The target is a barstar (barnase inhibitor) domain-containing protein.

Target sequence: MSTGVSGMIECGPGARLRGPDDDDSRWQGAIDLFLLNNGNAYDALACLFGVRDSYGFEPLAEGRGLPQDTSDAVRADFDADGGPRDVHGTTWIAWAELAAADWQATDRSGTWSRESVAGDGPLWYPEPGVGRGGRNALGAGRSVMRTLSGLHGPENVRLVVWFH

Starting minibinder sequence: PTMVDKLKDGFDKFPENSEDSFIAIRAIFDQVVLPKLSKEEIQELISKLKNKKAREILEELVKEAN

Folding the sequences together gives this model.
């Protein structure tokens, strides 16, 4: 089943996971977005990257395509989804860039901050009949990327996404 | 700093009262902690965590993995 947004957190070369003798010369797929599994990431990711963004935020990393050095895992998933013929809005952002973003920047109306739409908050299945204003698609994702950046460095953790 | 120390710093910063913390910590556990750390390193990580919720989640995940 497609979630409407797909992608993966990648970890890059030059980081060591198990001491000085571990070496990884290539980017590796670390965590598939599907594993973050509550289905509510589309609007926040779309808003971050200017993909059908009804709020009107300044996009953070619009339309970069897949990284040239993307992992085999990302390339396989992207191709399985039909590649550029069948997906849109493909982009990526490093943790260093995401962490440095202006999360207090507001949407076109001036009512919503980027933090309130896409920042910290629950990324969970909504309760029946009640809207949940705290559902922010990257709350869990930022925590994951920040944690991995402690292992790999902030320029060596990136989120790669594409939209259906 | 060791891999355990780096993971501890990350986990200590997770929100303590969010369902997203469980989902995120499980993802890191399944993809990084379990495959890359020894049993002794996992126990060291759990013992060093200051974040009570993260510690509880990891303890439960270790039980499930066994």
């Amino acid at each position: 089943m497609s979630t409407g947004v797909s992608g993966m957190i990648e970890c890059g070369p030059g980081a060591r996971l198990r001491g000085p003798d571990d070496d990884d010369s290539r980017w590796q797929g670390a965590i598939d977005l599907f594993l973050l599994n509550n289905g509510n990431a589309y609007d926040a990711l779309a808003c971050l990257f200017g993909v059908r963004d009804s709020y009107g935020f300044e996009p953070l990393a619009e339309g970069r395509g897949l990284p040239q050095d993307t992992s085999d895992a990302v390339r396989a998933d992207f191709d399985a989804d039909g590649g550029p013929r069948d997906v849109h809005g493909t982009t990526w952002i490093a943790w260093a860039e995401l962490a440095a973003a202006d999360w207090q920047a507001t949407d076109r109306s001036g009512t919503w901050s980027r933090e309130s739409v896409a920042g910290d908050g629950p990324l969970w299945y909504p309760e029946p009949g009640v809207g949940r204003g705290g559902r922010n698609a990257l709350g869990a994702g930022r925590s994951v990327m920040r944690t991995l950046s402690g292992l790999h460095g902030p320029e060596n953790v990136r989120l790669v996404v594409w939209f259906h | 700093p060791t891999m355990v120390d780096k993971l501890k710093d990350g986990f200590d910063k997770f929100p303590e009262n969010s369902e997203d913390s469980f989902i995120a910590i499980r993802a890191i556990f399944d993809q990084v902690v379990l495959p890359k750390l020894s049993k002794e390193e996992i126990q060291e990580l759990i013992s060093k965590l200051k974040n009570k919720k993260a510690r509880e989640i990891l303890e439960e995940l270790v039980k499930e993995a066994n």

All structures and outcomes here are computed predictions, untested by experiment.

The first design makes the edit G10->N in the binder's first helix, where glycine grazes target T147. The thing to know about G10->N is that it greatly weakens the predicted interaction. The binder can no longer be placed with confidence, perhaps because the helix lies too close to the target to admit an asparagine side chain.

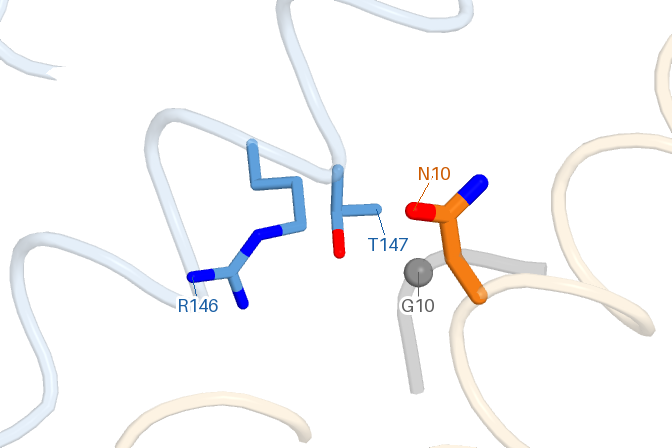
G10->N beside target R146 and T147, with the old residue gray, the new one orange and the target's residues blue. Each close-up shows one of several predicted models, with close polar atoms joined by dashes; the text goes by what most predictions agree on, which may be fewer bonds.

The next design tries I28->L in the second helix, where isoleucine rests against target V144 and T147. Predicted affinity improves, and this becomes the current lead. Leucine keeps both contacts and adds target L148. The two side chains are the same size, so moving the branch farther from the backbone probably gives a better fit to this hydrophobic helical face.

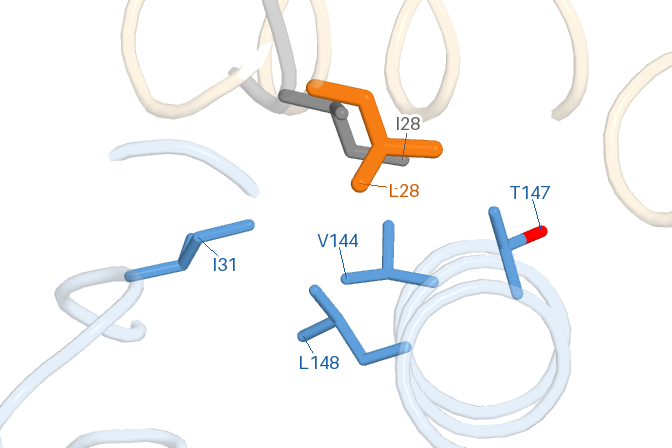
I28->L with target I31, V144, T147 and L148.

G10->N is now made on the current lead, whose glycine lightly brushes target R146 and T147. In predicted binding, the variant is severely impaired. Again no reliable pose emerges, suggesting that space here remains tight.

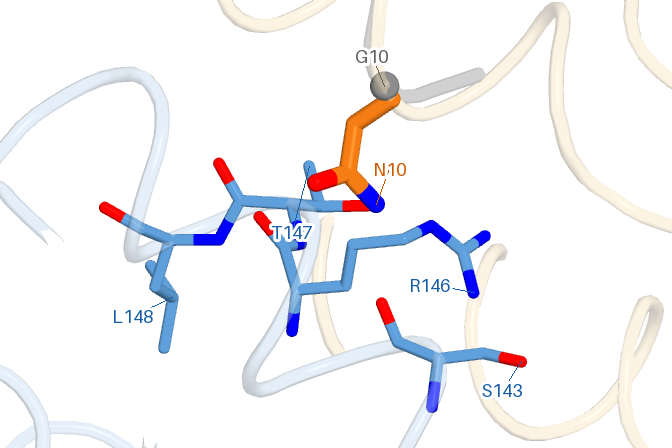
G10->N laid onto the lead's pose, near target S143, R146, T147 and L148.

K36->R changes a binder loop lysine that just reaches target L17 and R18. Carrying it, the binder forms a modelled interaction that roughly matches that of the current lead, which stays. Arginine settles against both residues, but binder E41 loses its salt bridge to target R18. Gain and loss may cancel.

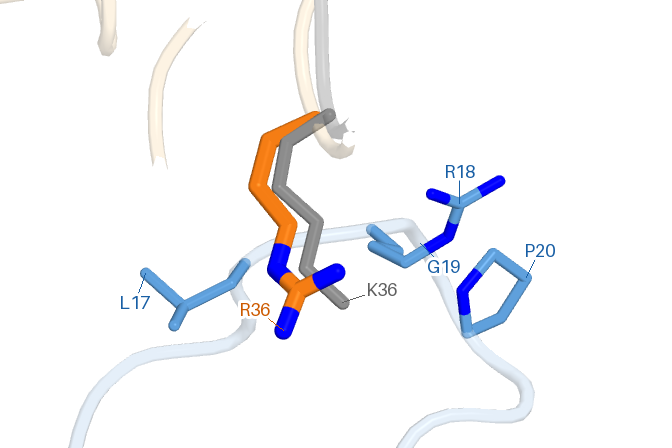
K36->R with target L17, R18, G19 and P20.

D20->A shortens a second-helix aspartate lying against target N136 and A140. With this edit, the binder is predicted to hold the target less firmly. Alanine retains only the A140 contact, so the polar end of aspartate may be useful beside the target's asparagine.

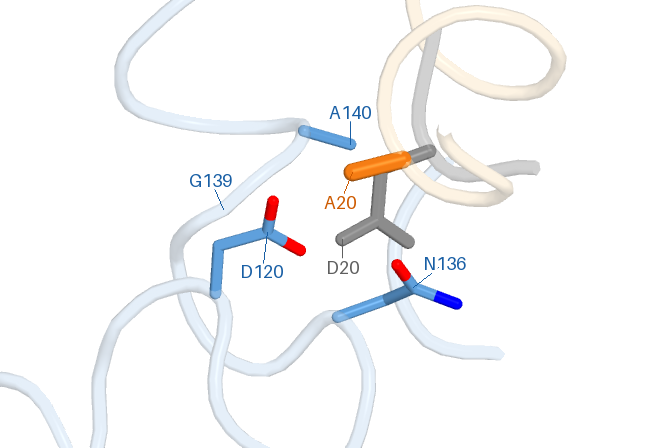
D20->A with target D120, N136, G139 and A140.

D20->P replaces the same aspartate, next to target N136 and A140. The main point about this edit is that it sharply weakens the computed interaction. Proline leaves both partners and meets target Y125 instead. Its ring restricts the backbone, which may add a local distortion to the cost of losing aspartate.

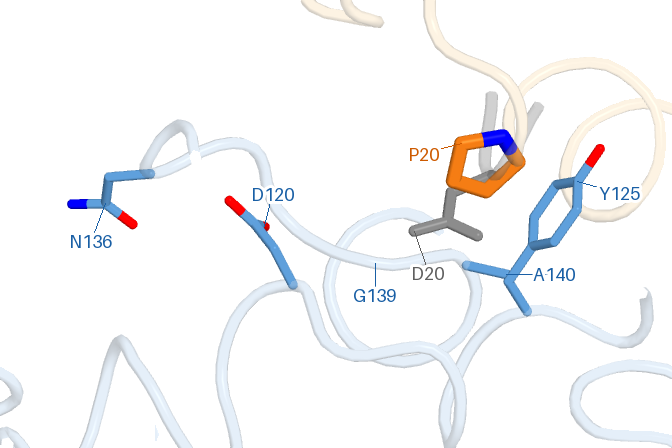
D20->P with target D120, Y125, N136, G139 and A140.

L28->Y puts an aromatic ring where leucine touches target V144, T147 and L148. Predicted affinity falls steeply, and the binder's placement becomes uncertain. Tyrosine is probably too bulky and rigid for the space that leucine fills.

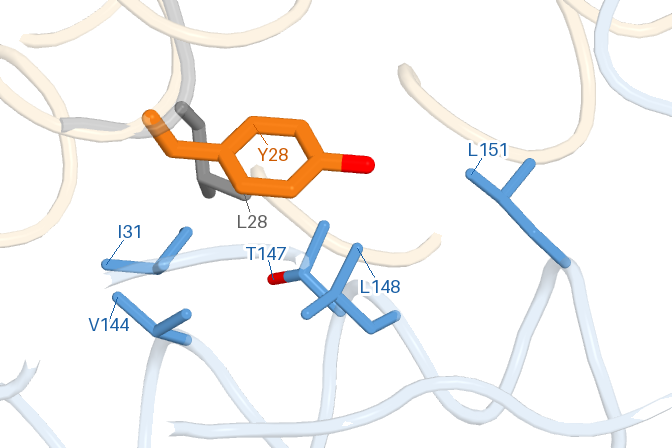
L28->Y laid onto the lead's pose, among target I31, V144, T147, L148 and L151.

L28->R brings a positive charge to that leucine's site on target V144, T147 and L148. As for modelled binding, the variant is badly impaired. There is no dependable pose to inspect, but burying a long, charged side chain among mostly nonpolar neighbours is likely to be costly.

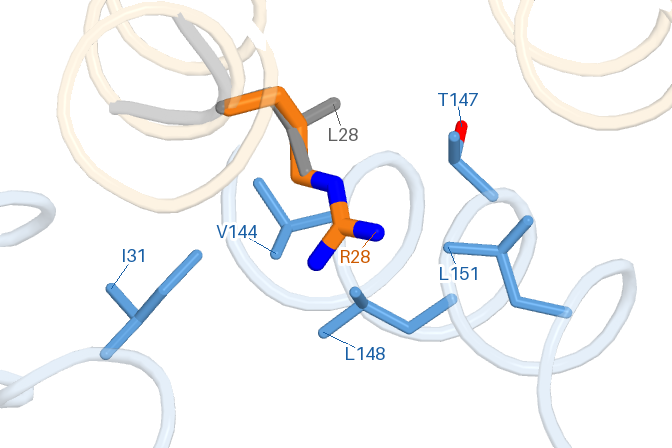
L28->R laid onto the lead's pose, among target I31, V144, T147, L148 and L151.

Q31->E alters a second-helix glutamine that leans on target I31 and L35. Carrying this edit, the binder forms a predicted interaction far weaker than that of the current lead. Glutamate touches the same residues and has nearly the same shape. Charge is the likely difference, since a carboxylate pays more than an amide to shed water against a hydrophobic surface.

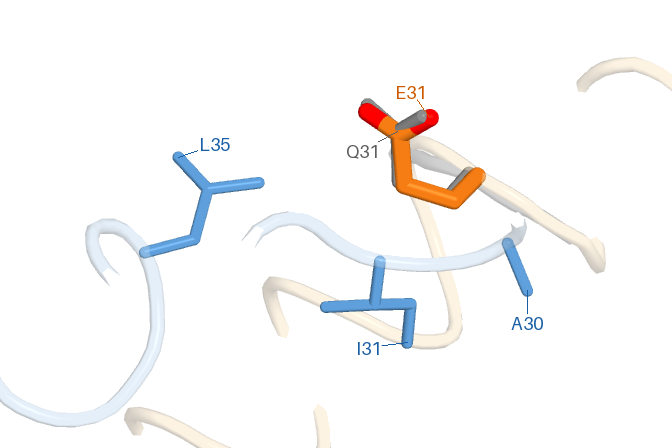
Q31->E with target A30, I31 and L35.

D20->K reverses the charge of the aspartate adjoining target N136 and A140. With lysine here, the binder is expected to grip less firmly. The side chain trades those contacts for a hydrogen bond to the backbone of target G121, and the salt bridge from binder E41 to target R18 disappears. The new bond apparently does not repay the losses.

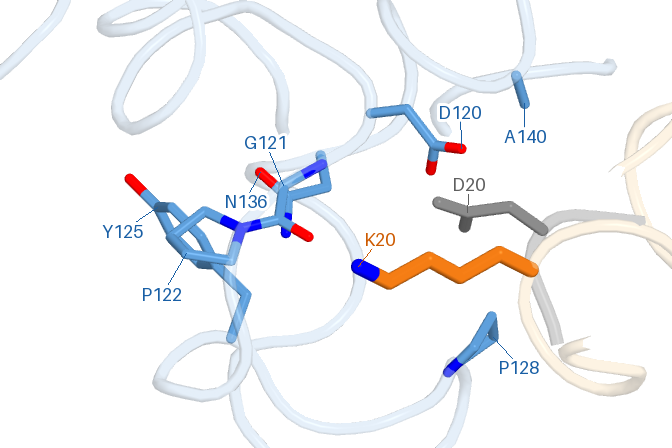
D20->K with target D120, G121, Y125, N136 and A140.

F14->W enlarges a binder loop residue that sits on target S143. What matters about F14->W is that it leaves the predicted binding about where it was, so the current lead stands. Tryptophan keeps that contact, reaches target V144 and hydrogen-bonds to target T147. Binder K13 meanwhile loses contact with target R146, which may offset the additions.

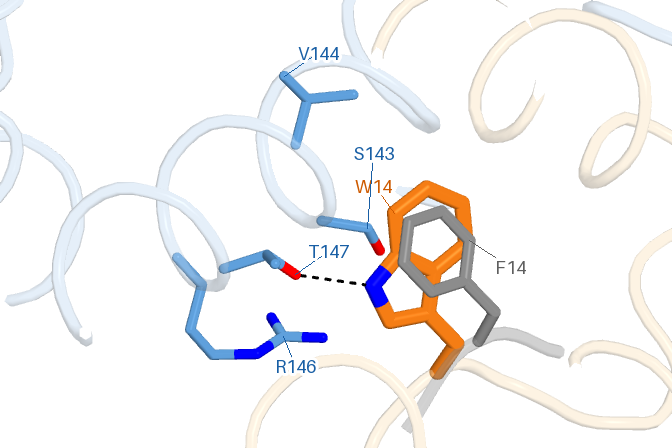
F14->W with target S143, V144, R146 and T147.

L7->P replaces a first-helix leucine in contact with target L151. Computed affinity worsens greatly. Proline still touches that residue, and binder F11 gains a contact with target T147, so lost contacts do not explain the result. More likely proline, which lacks a backbone amide hydrogen, disturbs the helix.

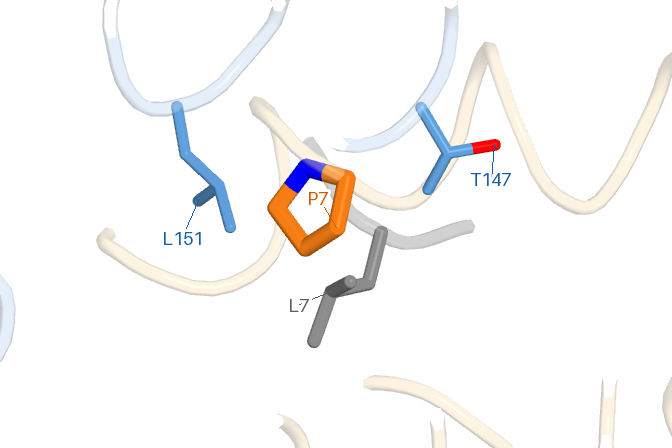
L7->P with target T147 and L151.

K13->Q neutralizes a first-helix lysine lying alongside target R146. In predicted binding, the variant is essentially unchanged, and the edit is not kept. Glutamine maintains the contact and adds a hydrogen bond to the arginine, while binder D20 picks up target G139. The bond may be worth little because water can satisfy the same groups.

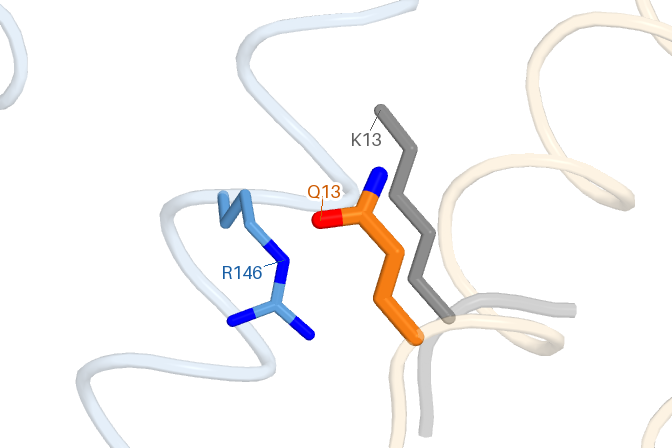
K13->Q with target R146.

L28->A trims the leucine that spans target V144, T147 and L148. Carrying it, the binder forms a modelled interaction much weaker than that of the current lead. No trustworthy pose results. A methyl group presumably leaves too much of this hydrophobic site unfilled.

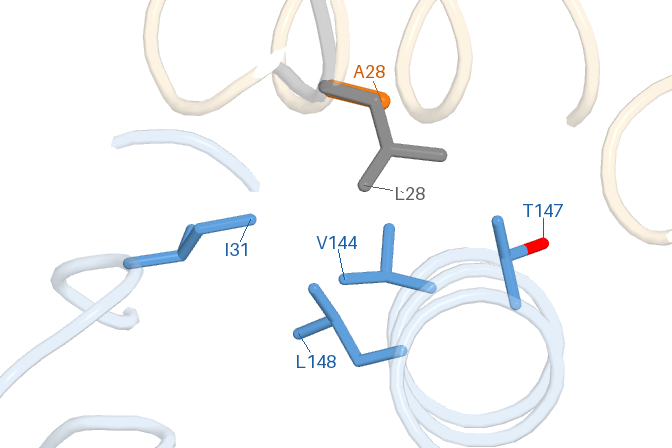
L28->A laid onto the lead's pose, near target I31, V144, T147 and L148.

A24->L adds bulk to the second helix, where alanine meets target A140. With this edit, the binder is predicted to hold the target far less firmly. Its position is left unresolved. The facing alanines probably allow a close approach between helices that leucine would obstruct.

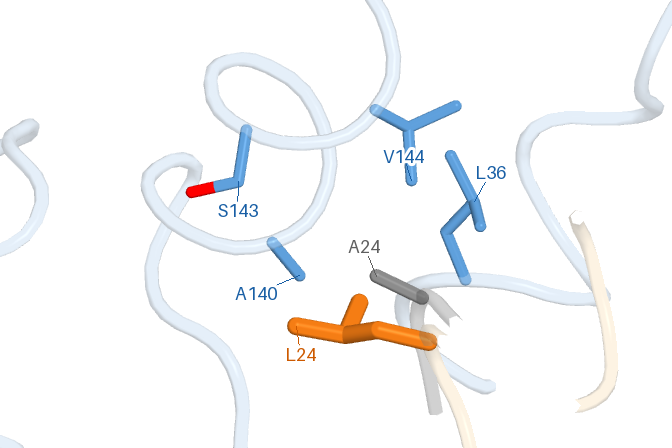
A24->L with target L36, A140, S143 and V144.

V32->E changes a second-helix valine that skims target L148 and L151. The thing to note about V32->E is that it weakens the predicted interaction. Glutamate presses more closely on target L148, but a leucine cannot compensate its charge, so the closer contact is probably unfavorable.

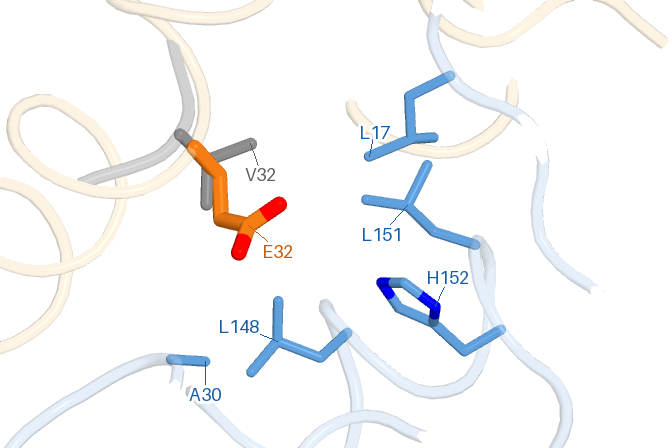
V32->E with target L17, A30, L148, L151 and H152.

F14->M swaps the ring resting on target S143 for a flexible chain. Predicted affinity improves, and this design, which retains I28->L, becomes the current lead. Methionine keeps the serine contact. Elsewhere, binder D20 reaches target G139 and nears the like charge of target D120, while binder K13 leaves target R146. These mixed changes do not explain the gain, though methionine may adapt more easily to the surface.

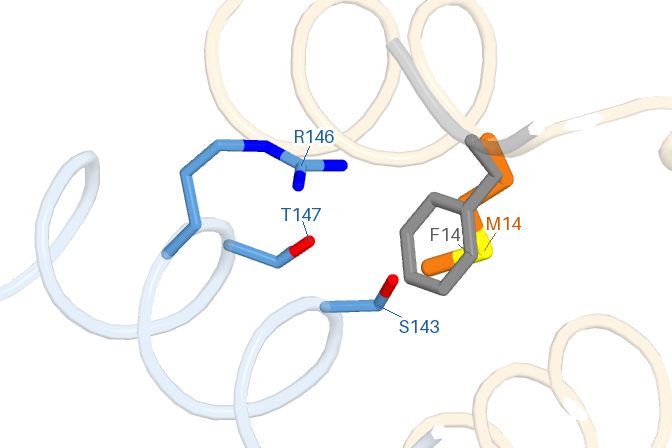
F14->M with target S143, R146 and T147.

L28->A is made on this new lead, where leucine still contacts target V144, T147 and L148. In computed binding, the variant is greatly impaired. The binder adopts a different pose, with alanine against target L35, which suggests that leucine helps fix its position on the target.

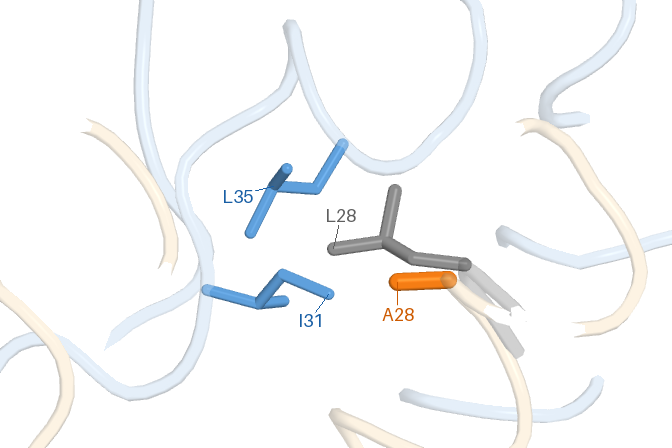
L28->A near target I31 and L35, with the lead laid onto the new pose.

The best design overall carries I28->L + F14->M and is predicted to bind far better than the start, with a confidently modelled interface.

Final sequence: PTMVDKLKDGFDKMPENSEDSFIAIRALFDQVVLPKLSKEEIQELISKLKNKKAREILEELVKEAN

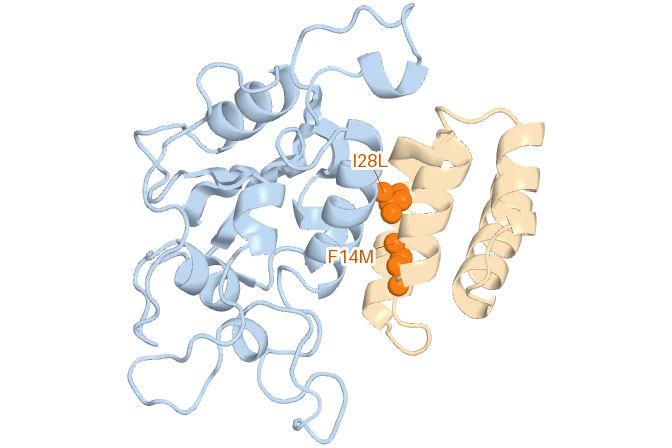
The final complex, with the target pale blue, the binder pale orange and the side chains from I28->L + F14->M as orange spheres.

The predictions favor a binder that fits closely against the largely nonpolar target helix running from A140 to L151. Binder position 28 is central: leucine does better than isoleucine on target V144, T147 and L148, while alanine, tyrosine and arginine do far worse. Binder G10 and A24 appear best kept small. At binder position 14, beside target S143, methionine is favored over phenylalanine, and tryptophan offers no clear gain.

Around this core, the predictions prefer aspartate to alanine, lysine or proline at binder position 20, and uncharged side chains at binder positions 31 and 32. Binder M3, K6 and L7 cover target L151, binder I23 and A27 meet target L36 and I31 respectively, and binder K36 touches target L17, though most of these were never varied. The things to avoid are proline in the contacting helices, extra bulk where the helices approach closely, and charge against hydrophobic patches. An added contact or hydrogen bond does not by itself raise predicted affinity.